# A nanobody on the loops of a thioredoxin family protein

The surface covered by this nanobody lay in the loops of a thioredoxin family protein from Chloroflexota, where charged side chains mingled with aromatic rings and prolines.

Target sequence: MEVKLILAERCGHHDEARSLIQEAFGDVGITDVEVQEKVVRTEEDALEAKCLGSPTIRVDGFDVEYQEREPDETSAGCRYFNTPAGWKPLPEKGMLVRALQRAKERAAAQ

Starting nanobody: QVQLQESGGGLVQAGGSLRLSCAASGNTLRRLSIGWYRQAPGKEREFVAAITVFGDITYADSVKGRFTISRDNAKNTVYLQMNSLKPEDTAVYYCASRTLEYWGQGTQVTVSS

Computed backbone of the complex, before any changes:
């Protein structure tokens, strides 16, 4: 399992995103995965990194929100996530937990 | 650069309906997630509804069951169908891109009792 955190230099919530991933690891029982971080500054960097805005969290290359559906565009800007309370600058932990559980299930099936 | 423009606001009696439109410049909507926000005088701007590039929809609890968001990429437009309108729905309604970089100018909705 590979977990990548892509952050934009000009956006906040970096430490909160890191903490959220560690909480989700705790909830799923993941102990031996190191989060690979990438910081992007330009739109060109974001394109190369497949950043959808900051933060972008990918589990085995799949975005935690869109999963196998990949948007055409990227962004070095600040990302908001759909929640029942509106667009928020961090995803709900449940989104991460579901993505991590799917990755565990994929690994067990192979 | 993306430009967004709202239309369809107006005065309506309680219980009535309005349909708002959010038009994107050029042929850009297919790449955008669009949300509706509203702001009444003296209040903070609040979330109403959103639709992603893939058609995933989220509503604020206060409008769920009464409002319907949809997108028509061929017409380059996102719609907000507002039914069973209440005086509490009175506000300026804004559409915005998901990055909150692009906002429309706003359209006034006034619901009289």
């Amino acid at each position: 399992m590979e977990v990548k955190l892509i952050l934009a230099e000009r956006c906040g919530h970096h430490d909160e995103a890191r903490s959220l991933i560690q909480e989700a690891f705790g909830d799923v029982g993941i102990t031996d995965v190191e989060v690979q971080e990438k910081v992007v500054r330009t739109e060109e960097d974001a394109l190369e990194a497949k950043c959808l805005g900051s933060p972008t969290i990918r589990v085995d290359g799949f975005d935690v929100e869109y999963q196998e559906r990949e948007p055409d565009e990227t962004s070095a800007g600040c990302r908001y996530f759909n929640t029942p309370a509106g667009w928020k600058p961090l995803p709900e932990k449940g989104m991460l937990v579901r993505a991590l559980q799917r990755a565990k299930e994929r690994a067990a099936a192979q | 650069q993306v430009q967004l423009q709202e239309s369809g606001g107006g005065l309506v009696q309680a219980g009535g309906s309005l349909r708002l439109s959010c038009a994107a410049s050029g042929n850009t909507l297919r790449r955008l997630s669009i949300g509706w926000y509203r702001q009444a005088p003296g209040k903070e701007r609040e979330f109403v509804a959103a639709i992603t590039v893939f058609g995933d929809i989220t509503y604020a609890d206060s409008v769920k069951g009464r409002f319907t968001i949809s997108r028509d990429n061929a017409k380059n437009t996102v719609y907000l169908q507002m039914n069973s309108l209440k005086p509490e729905d009175t506000a300026v309604y804004y559409c915005a891109s998901r990055t909150l970089e692009y906002w429309g100018q706003g359209t006034q909705v006034t619901v009289s009792s």

All structures and binding outcomes described here were computed, not measured. Residues are numbered sequentially along each chain, without an antibody numbering scheme.

The covered surface ran from target Glu65 to Trp87. The binder's CDR1 and CDR2 met the acidic end, while CDR3 and part of the framework lay around Trp87. Each variant was made from, and compared with, the baseline: the best design up to that point.

## Arg31Tyr, Phe54Glu and Ser97Trp

With Arg31Tyr, Phe54Glu and Ser97Trp, predicted binding ended up far worse. Binder Arg31 had formed a salt bridge with target Glu73, Phe54 had rested against target Tyr66, Arg69, Glu70 and Pro71, and Ser97 had grazed target Trp87. The variant could not be placed reliably. Lost charge pairing, lost aromatic packing or added bulk could each have contributed.

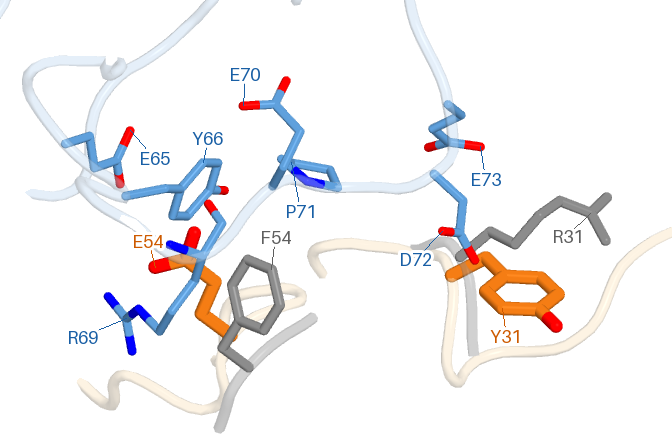
Phe54Glu and Arg31Tyr, laid onto the earlier pose near target Tyr66, Pro71 and Glu73, with old side chains gray, new ones orange and target residues blue. Only one of the repeated predictions is pictured each time, with dashes for its possible hydrogen bonds; the discussion ignores those that don't recur across predictions.

## Ser33Trp, Gly35Asp and Thr58Leu

Ser33Trp, Gly35Asp and Thr58Leu greatly reduced predicted binding. In CDR1, Ser33 had brushed target Tyr66 and Trp87, and Gly35 had brushed Trp87. Thr58 of CDR2 had lain at the edge of target Asn82 to Pro84. No dependable complex emerged, perhaps because larger side chains crowded these positions.

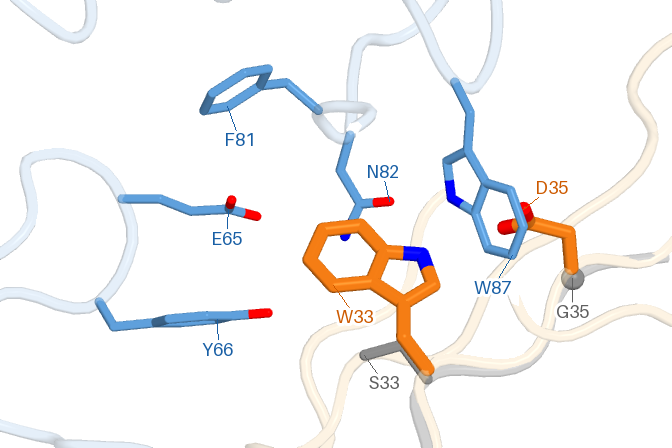
Ser33Trp and Gly35Asp, laid onto the earlier pose near target Tyr66, Asn82 and Trp87.

## Phe54Tyr

Phe54Tyr pushed predicted binding downward, and the binder's placement became uncertain. Tyrosine added only a hydroxyl to the CDR2 ring that had lain against target Tyr66 and Arg69 to Pro71. The site may have lacked room or a hydrogen-bonding partner for it.

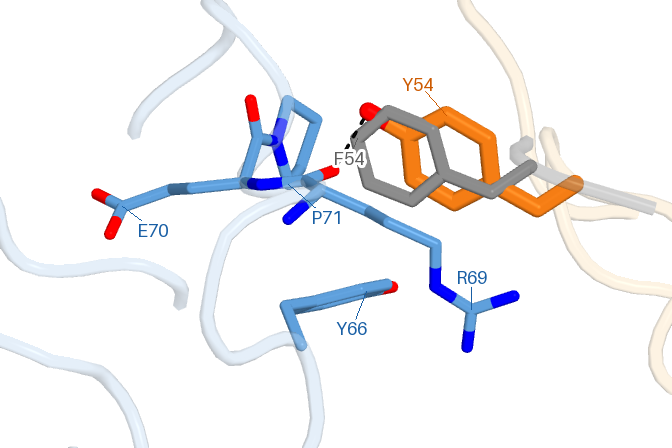
Phe54Tyr beside target Tyr66, Arg69, Glu70 and Pro71.

## Thr52Ile

As for Thr52Ile, the binder was predicted to bind worse. Thr52 of CDR2 had made slight contact with target Glu65, Tyr66 and Asn82, and the variant had no clear docking position. A small hydroxyl-bearing residue plausibly suited these polar neighbors better than a larger hydrocarbon.

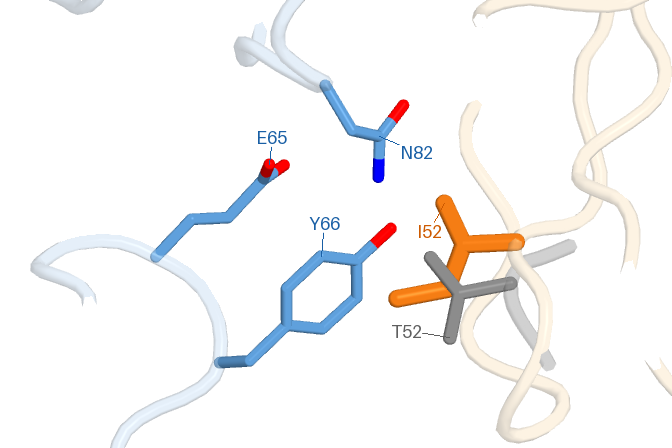
Thr52Ile beside target Glu65, Tyr66 and Asn82.

## Arg31Met, Gly35Ser and Thr52Asp

The combination of Arg31Met, Gly35Ser and Thr52Asp cut predicted binding sharply, leaving no trustworthy complex. Methionine could not replace the salt bridge to target Glu73, serine added volume near target Trp87, and aspartate brought negative charge toward target Glu65. Their effects could not be separated.

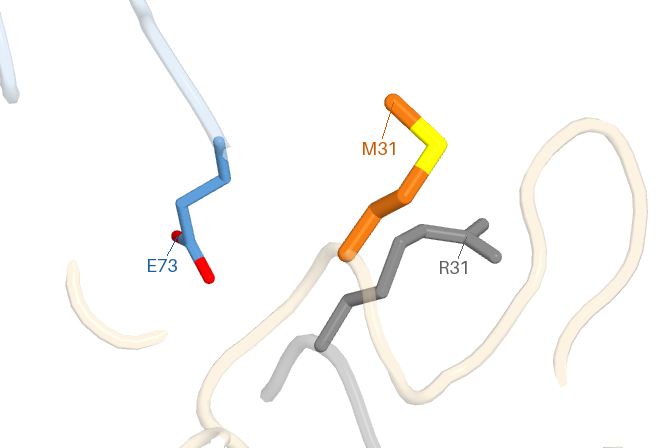
Arg31Met beside target Glu73.

## Arg31Ser, Ser33Thr and Arg98Ile

Arg31Ser, Ser33Thr and Arg98Ile drove predicted binding far down. Arg98 of CDR3, although close to the like charge of target Arg79, had paired with Glu65, hydrogen-bonded to Tyr66 and the Tyr80 backbone, and leaned on Trp87. Isoleucine could supply none of those polar bonds. With the Arg31 salt bridge also removed and position 33 slightly enlarged, the binder found no settled orientation.

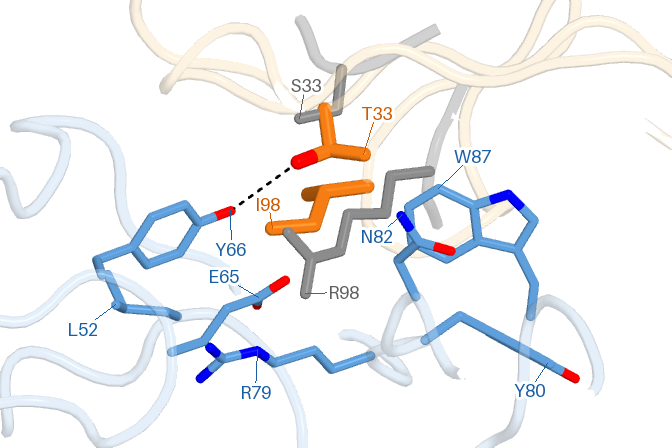
Arg98Ile and Ser33Thr among target Glu65, Tyr66, Arg79, Tyr80 and Trp87.

## Arg30Asn, Phe54Ser and Tyr59Ile

Carrying Arg30Asn, Phe54Ser and Tyr59Ile, the binder fared far worse in prediction and could not be positioned with confidence. Arg30 had held no lasting contact, and Tyr59 had only skimmed target Pro84. Loss of the Phe54 ring from target Tyr66 and Pro71 was the likeliest cause, though it was not isolated.

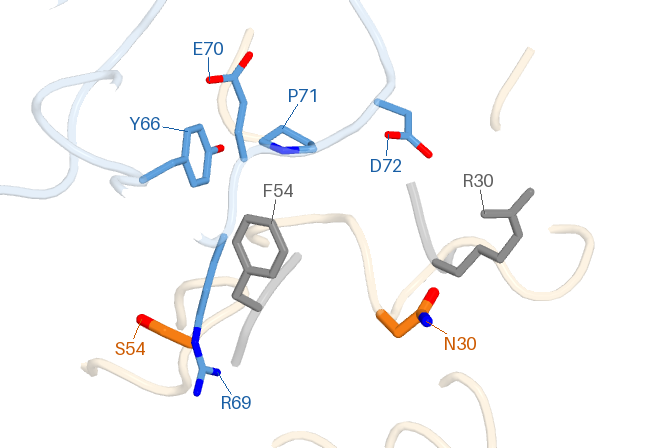
Phe54Ser and Arg30Asn near target Tyr66, Arg69, Pro71 and Asp72.

## Thr99Asn

Thr99Asn improved predicted binding and entered the baseline. Both the old and the new CDR3 side chain touched target Cys78 and Tyr80 only lightly, but neighboring binder Arg98 gained packing against Tyr80. Replacing the beta-branched threonine may have let the loop settle closer, so the benefit appeared indirect.

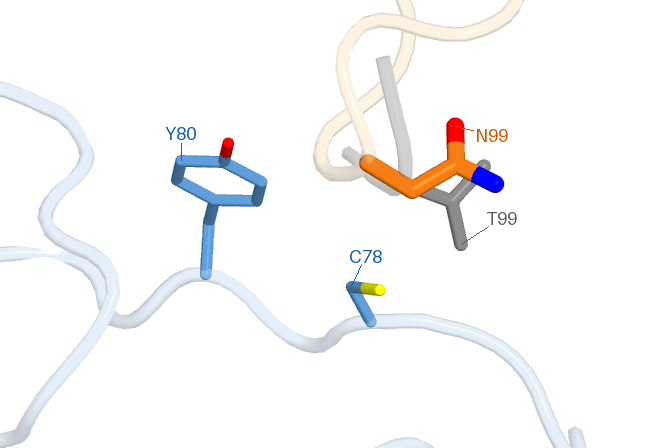
Thr99Asn beside target Cys78 and Tyr80.

## Gly35Leu, Tyr59Phe and Arg98Ser

Gly35Leu, Tyr59Phe and Arg98Ser sent predicted binding steeply downward, with no credible placement. Serine was too short to span the partners of Arg98, from target Glu65 to Tyr80 and Trp87. Leucine also added bulk near Trp87, and position 59 lost a hydroxyl near target Pro84, so the cause remained ambiguous.

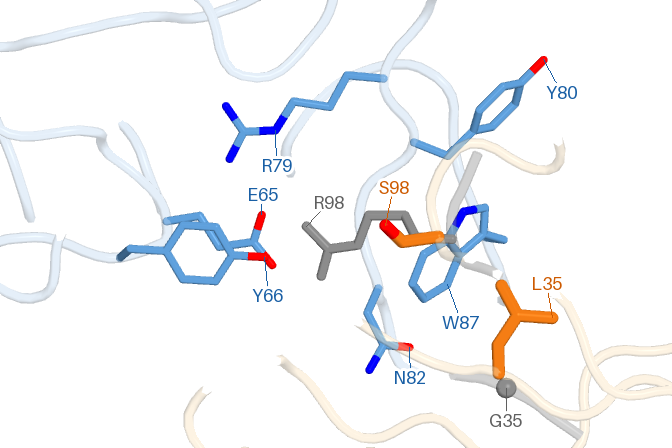
Arg98Ser and Gly35Leu among target Glu65, Tyr66, Tyr80 and Trp87.

## Arg30His

With Arg30His, the binder was expected to bind about as well as before, and the baseline was kept. In this baseline, Arg30 of CDR1 formed a salt bridge with target Asp72, whereas histidine made no persistent contact. The bridge was apparently dispensable, as solvent-exposed ion pairs often are.

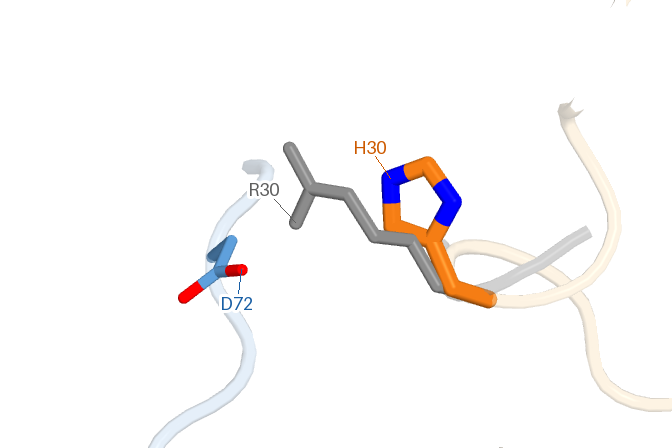
Arg30His near target Asp72.

## Val53Pro, Ser97Arg and Leu100Arg

Val53Pro, Ser97Arg and Leu100Arg greatly improved predicted binding, and all were carried forward. The mutated residues themselves did not explain the gain. Pro53 touched target Tyr66 less than valine had, Arg97 only grazed target Trp87 as serine had, and Arg100 gave up leucine's packing against target Tyr80 and Trp87.

Elsewhere, binder Phe47 gained contact with target Pro84, and binder Ala50 and Thr58 with target Asn82. Binder Ala50 lost its packing against Trp87, as did Arg31 against target Glu73. Proline may have stiffened CDR2, and added positive charge may have suited the acidic surface, but no mutation could be credited alone.

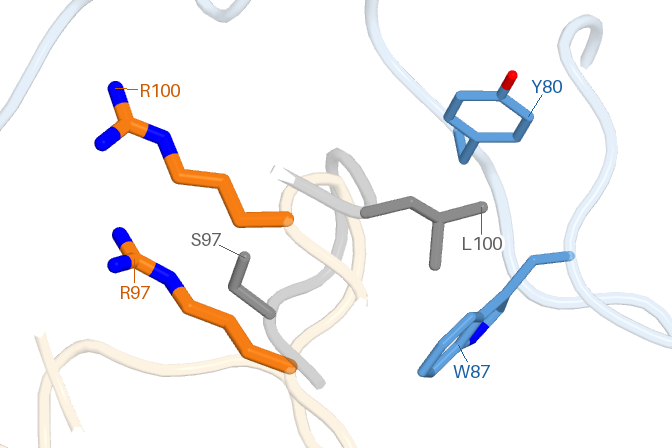
Leu100Arg and Ser97Arg near target Tyr80 and Trp87.

## Thr28Ala

Thr28Ala left predicted binding essentially where it was and was not adopted. Neither side chain at this CDR1 position engaged the target steadily, which fitted the neutral result.

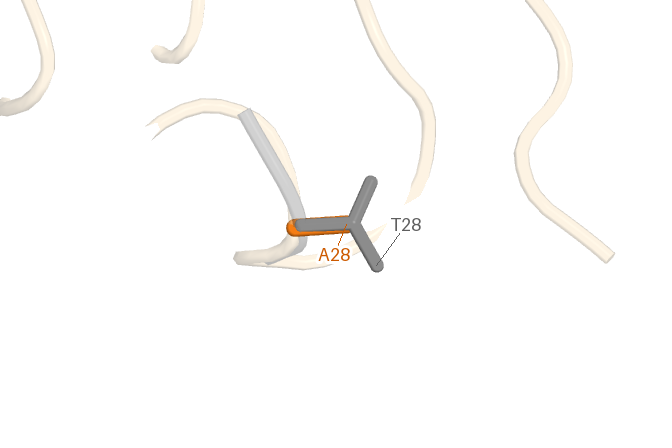
Thr28Ala, with no target residue close enough to be drawn.

## Phe54Trp

As for Phe54Trp, predicted binding ended up far worse, and the complex was no longer well defined. The larger indole probably did not fit where the phenyl ring had met target Tyr66 and Arg69 to Pro71. Together with the tyrosine result, this suggested that aromatic character alone was not enough.

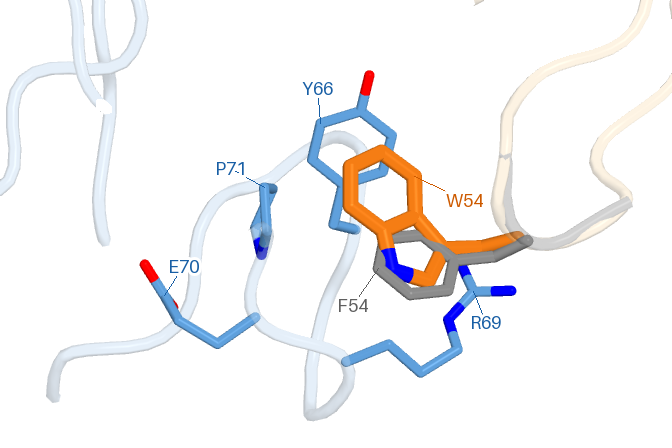
Phe54Trp, laid onto the earlier pose beside target Tyr66, Arg69, Glu70 and Pro71.

## Pro53Val, Ile57Thr and Asn99Thr

Pro53Val, Ile57Thr and Asn99Thr, which included two reversions, strongly reduced predicted binding. In the current baseline, Asn99 hydrogen-bonded to the backbone of target Tyr80. Threonine instead lay against target Ser75, Gly77 and Cys78. Val53 brushed target Tyr66 and Pro71, and position 57 stayed out of contact.

The whole binder shifted. In its framework, Tyr37 lost a hydrogen bond to the target Trp87 backbone, and Phe47 left target Pro84 and Ala85. New contacts from binder Phe47 and Ala50 to Trp87, and a salt bridge from binder Arg97 to target Glu73, evidently did not compensate.

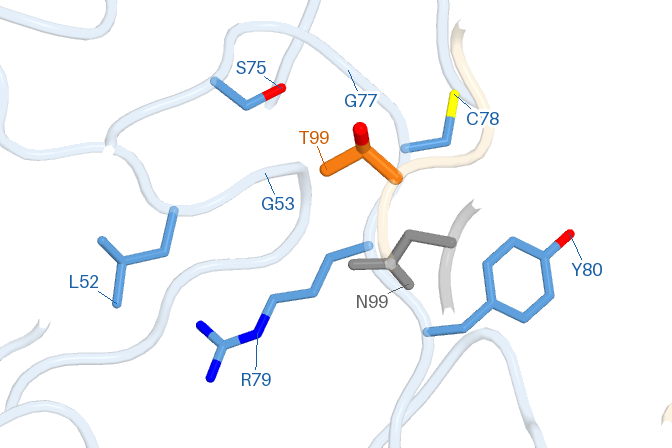
Asn99Thr near target Ser75, Gly77, Cys78 and Tyr80.

## Thr52Trp, Phe54Trp and Arg98Met

Thr52Trp, Phe54Trp and Arg98Met pushed predicted binding far downward, and no convincing complex formed. Tryptophan replaced a threonine that now sat against target Tyr66. Methionine could not reproduce the bonds from Arg98 to target Glu65, Tyr66, Tyr80 and Asn82. Since Phe54Trp alone had been very costly, the result revealed little about the other two mutations.

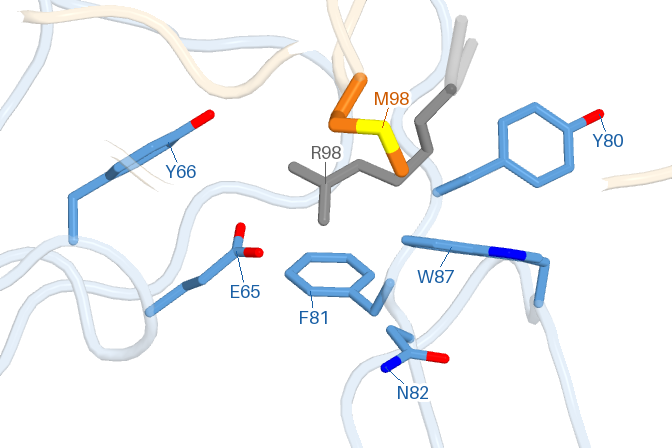
Arg98Met among target Glu65, Tyr66, Tyr80, Phe81, Asn82 and Trp87.

## Arg31Glu

With Arg31Glu, the binder was predicted to bind far worse and had no reliable orientation. Arg31 had been forming salt bridges with target Asp72 and Glu73, so glutamate presumably turned attraction into repulsion. Earlier variants with neutral residues here had also lost ground, although always alongside other mutations.

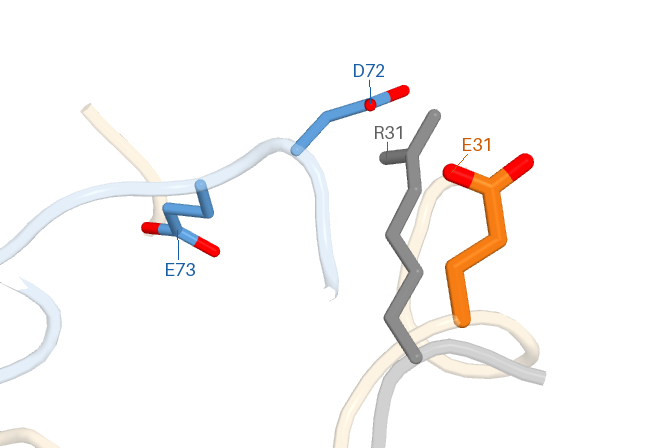
Arg31Glu beside target Asp72 and Glu73.

## What the target asked of a binder

The best design carried Val53Pro, Ser97Arg, Thr99Asn and Leu100Arg. It had a confidently modelled interface and was predicted to bind far better than the starting nanobody.

Final nanobody: QVQLQESGGGLVQAGGSLRLSCAASGNTLRRLSIGWYRQAPGKEREFVAAITPFGDITYADSVKGRFTISRDNAKNTVYLQMNSLKPEDTAVYYCARRNREYWGQGTQVTVSS

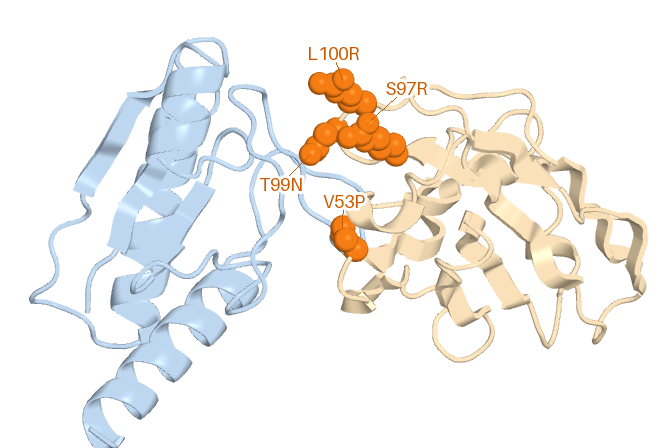
The final complex, with the target pale blue, the binder pale orange and side chains that differ from the start as orange spheres.

The predictions favored a positive charge at binder position 31, facing target Asp72 and Glu73, and phenylalanine at 54, against target Tyr66 and Arg69 to Pro71. They preferred threonine to isoleucine at 52, and asparagine to threonine at 99, beside the target Tyr80 backbone. Binder Arg98 appeared central, combining a salt bridge to target Glu65 with hydrogen bonds and packing against Tyr80, Phe81 and Trp87, though it was never mutated alone. Pro53, Arg97 and Arg100 were supported only as a set.

In the final model, binder Asp56 paired with target Arg69. Binder Tyr37, Ala96 and Glu101 flanked target Trp87, while Phe47, Ala50 and Thr58 covered target Asn82 to Gly86. Binder positions 28 and 30 tolerated the mutations tried singly.

The predictions argued against a negative charge at 31 and a larger or hydroxylated ring at 54. Less directly, they discouraged removing Arg98 or enlarging the small residues at 33 and 35.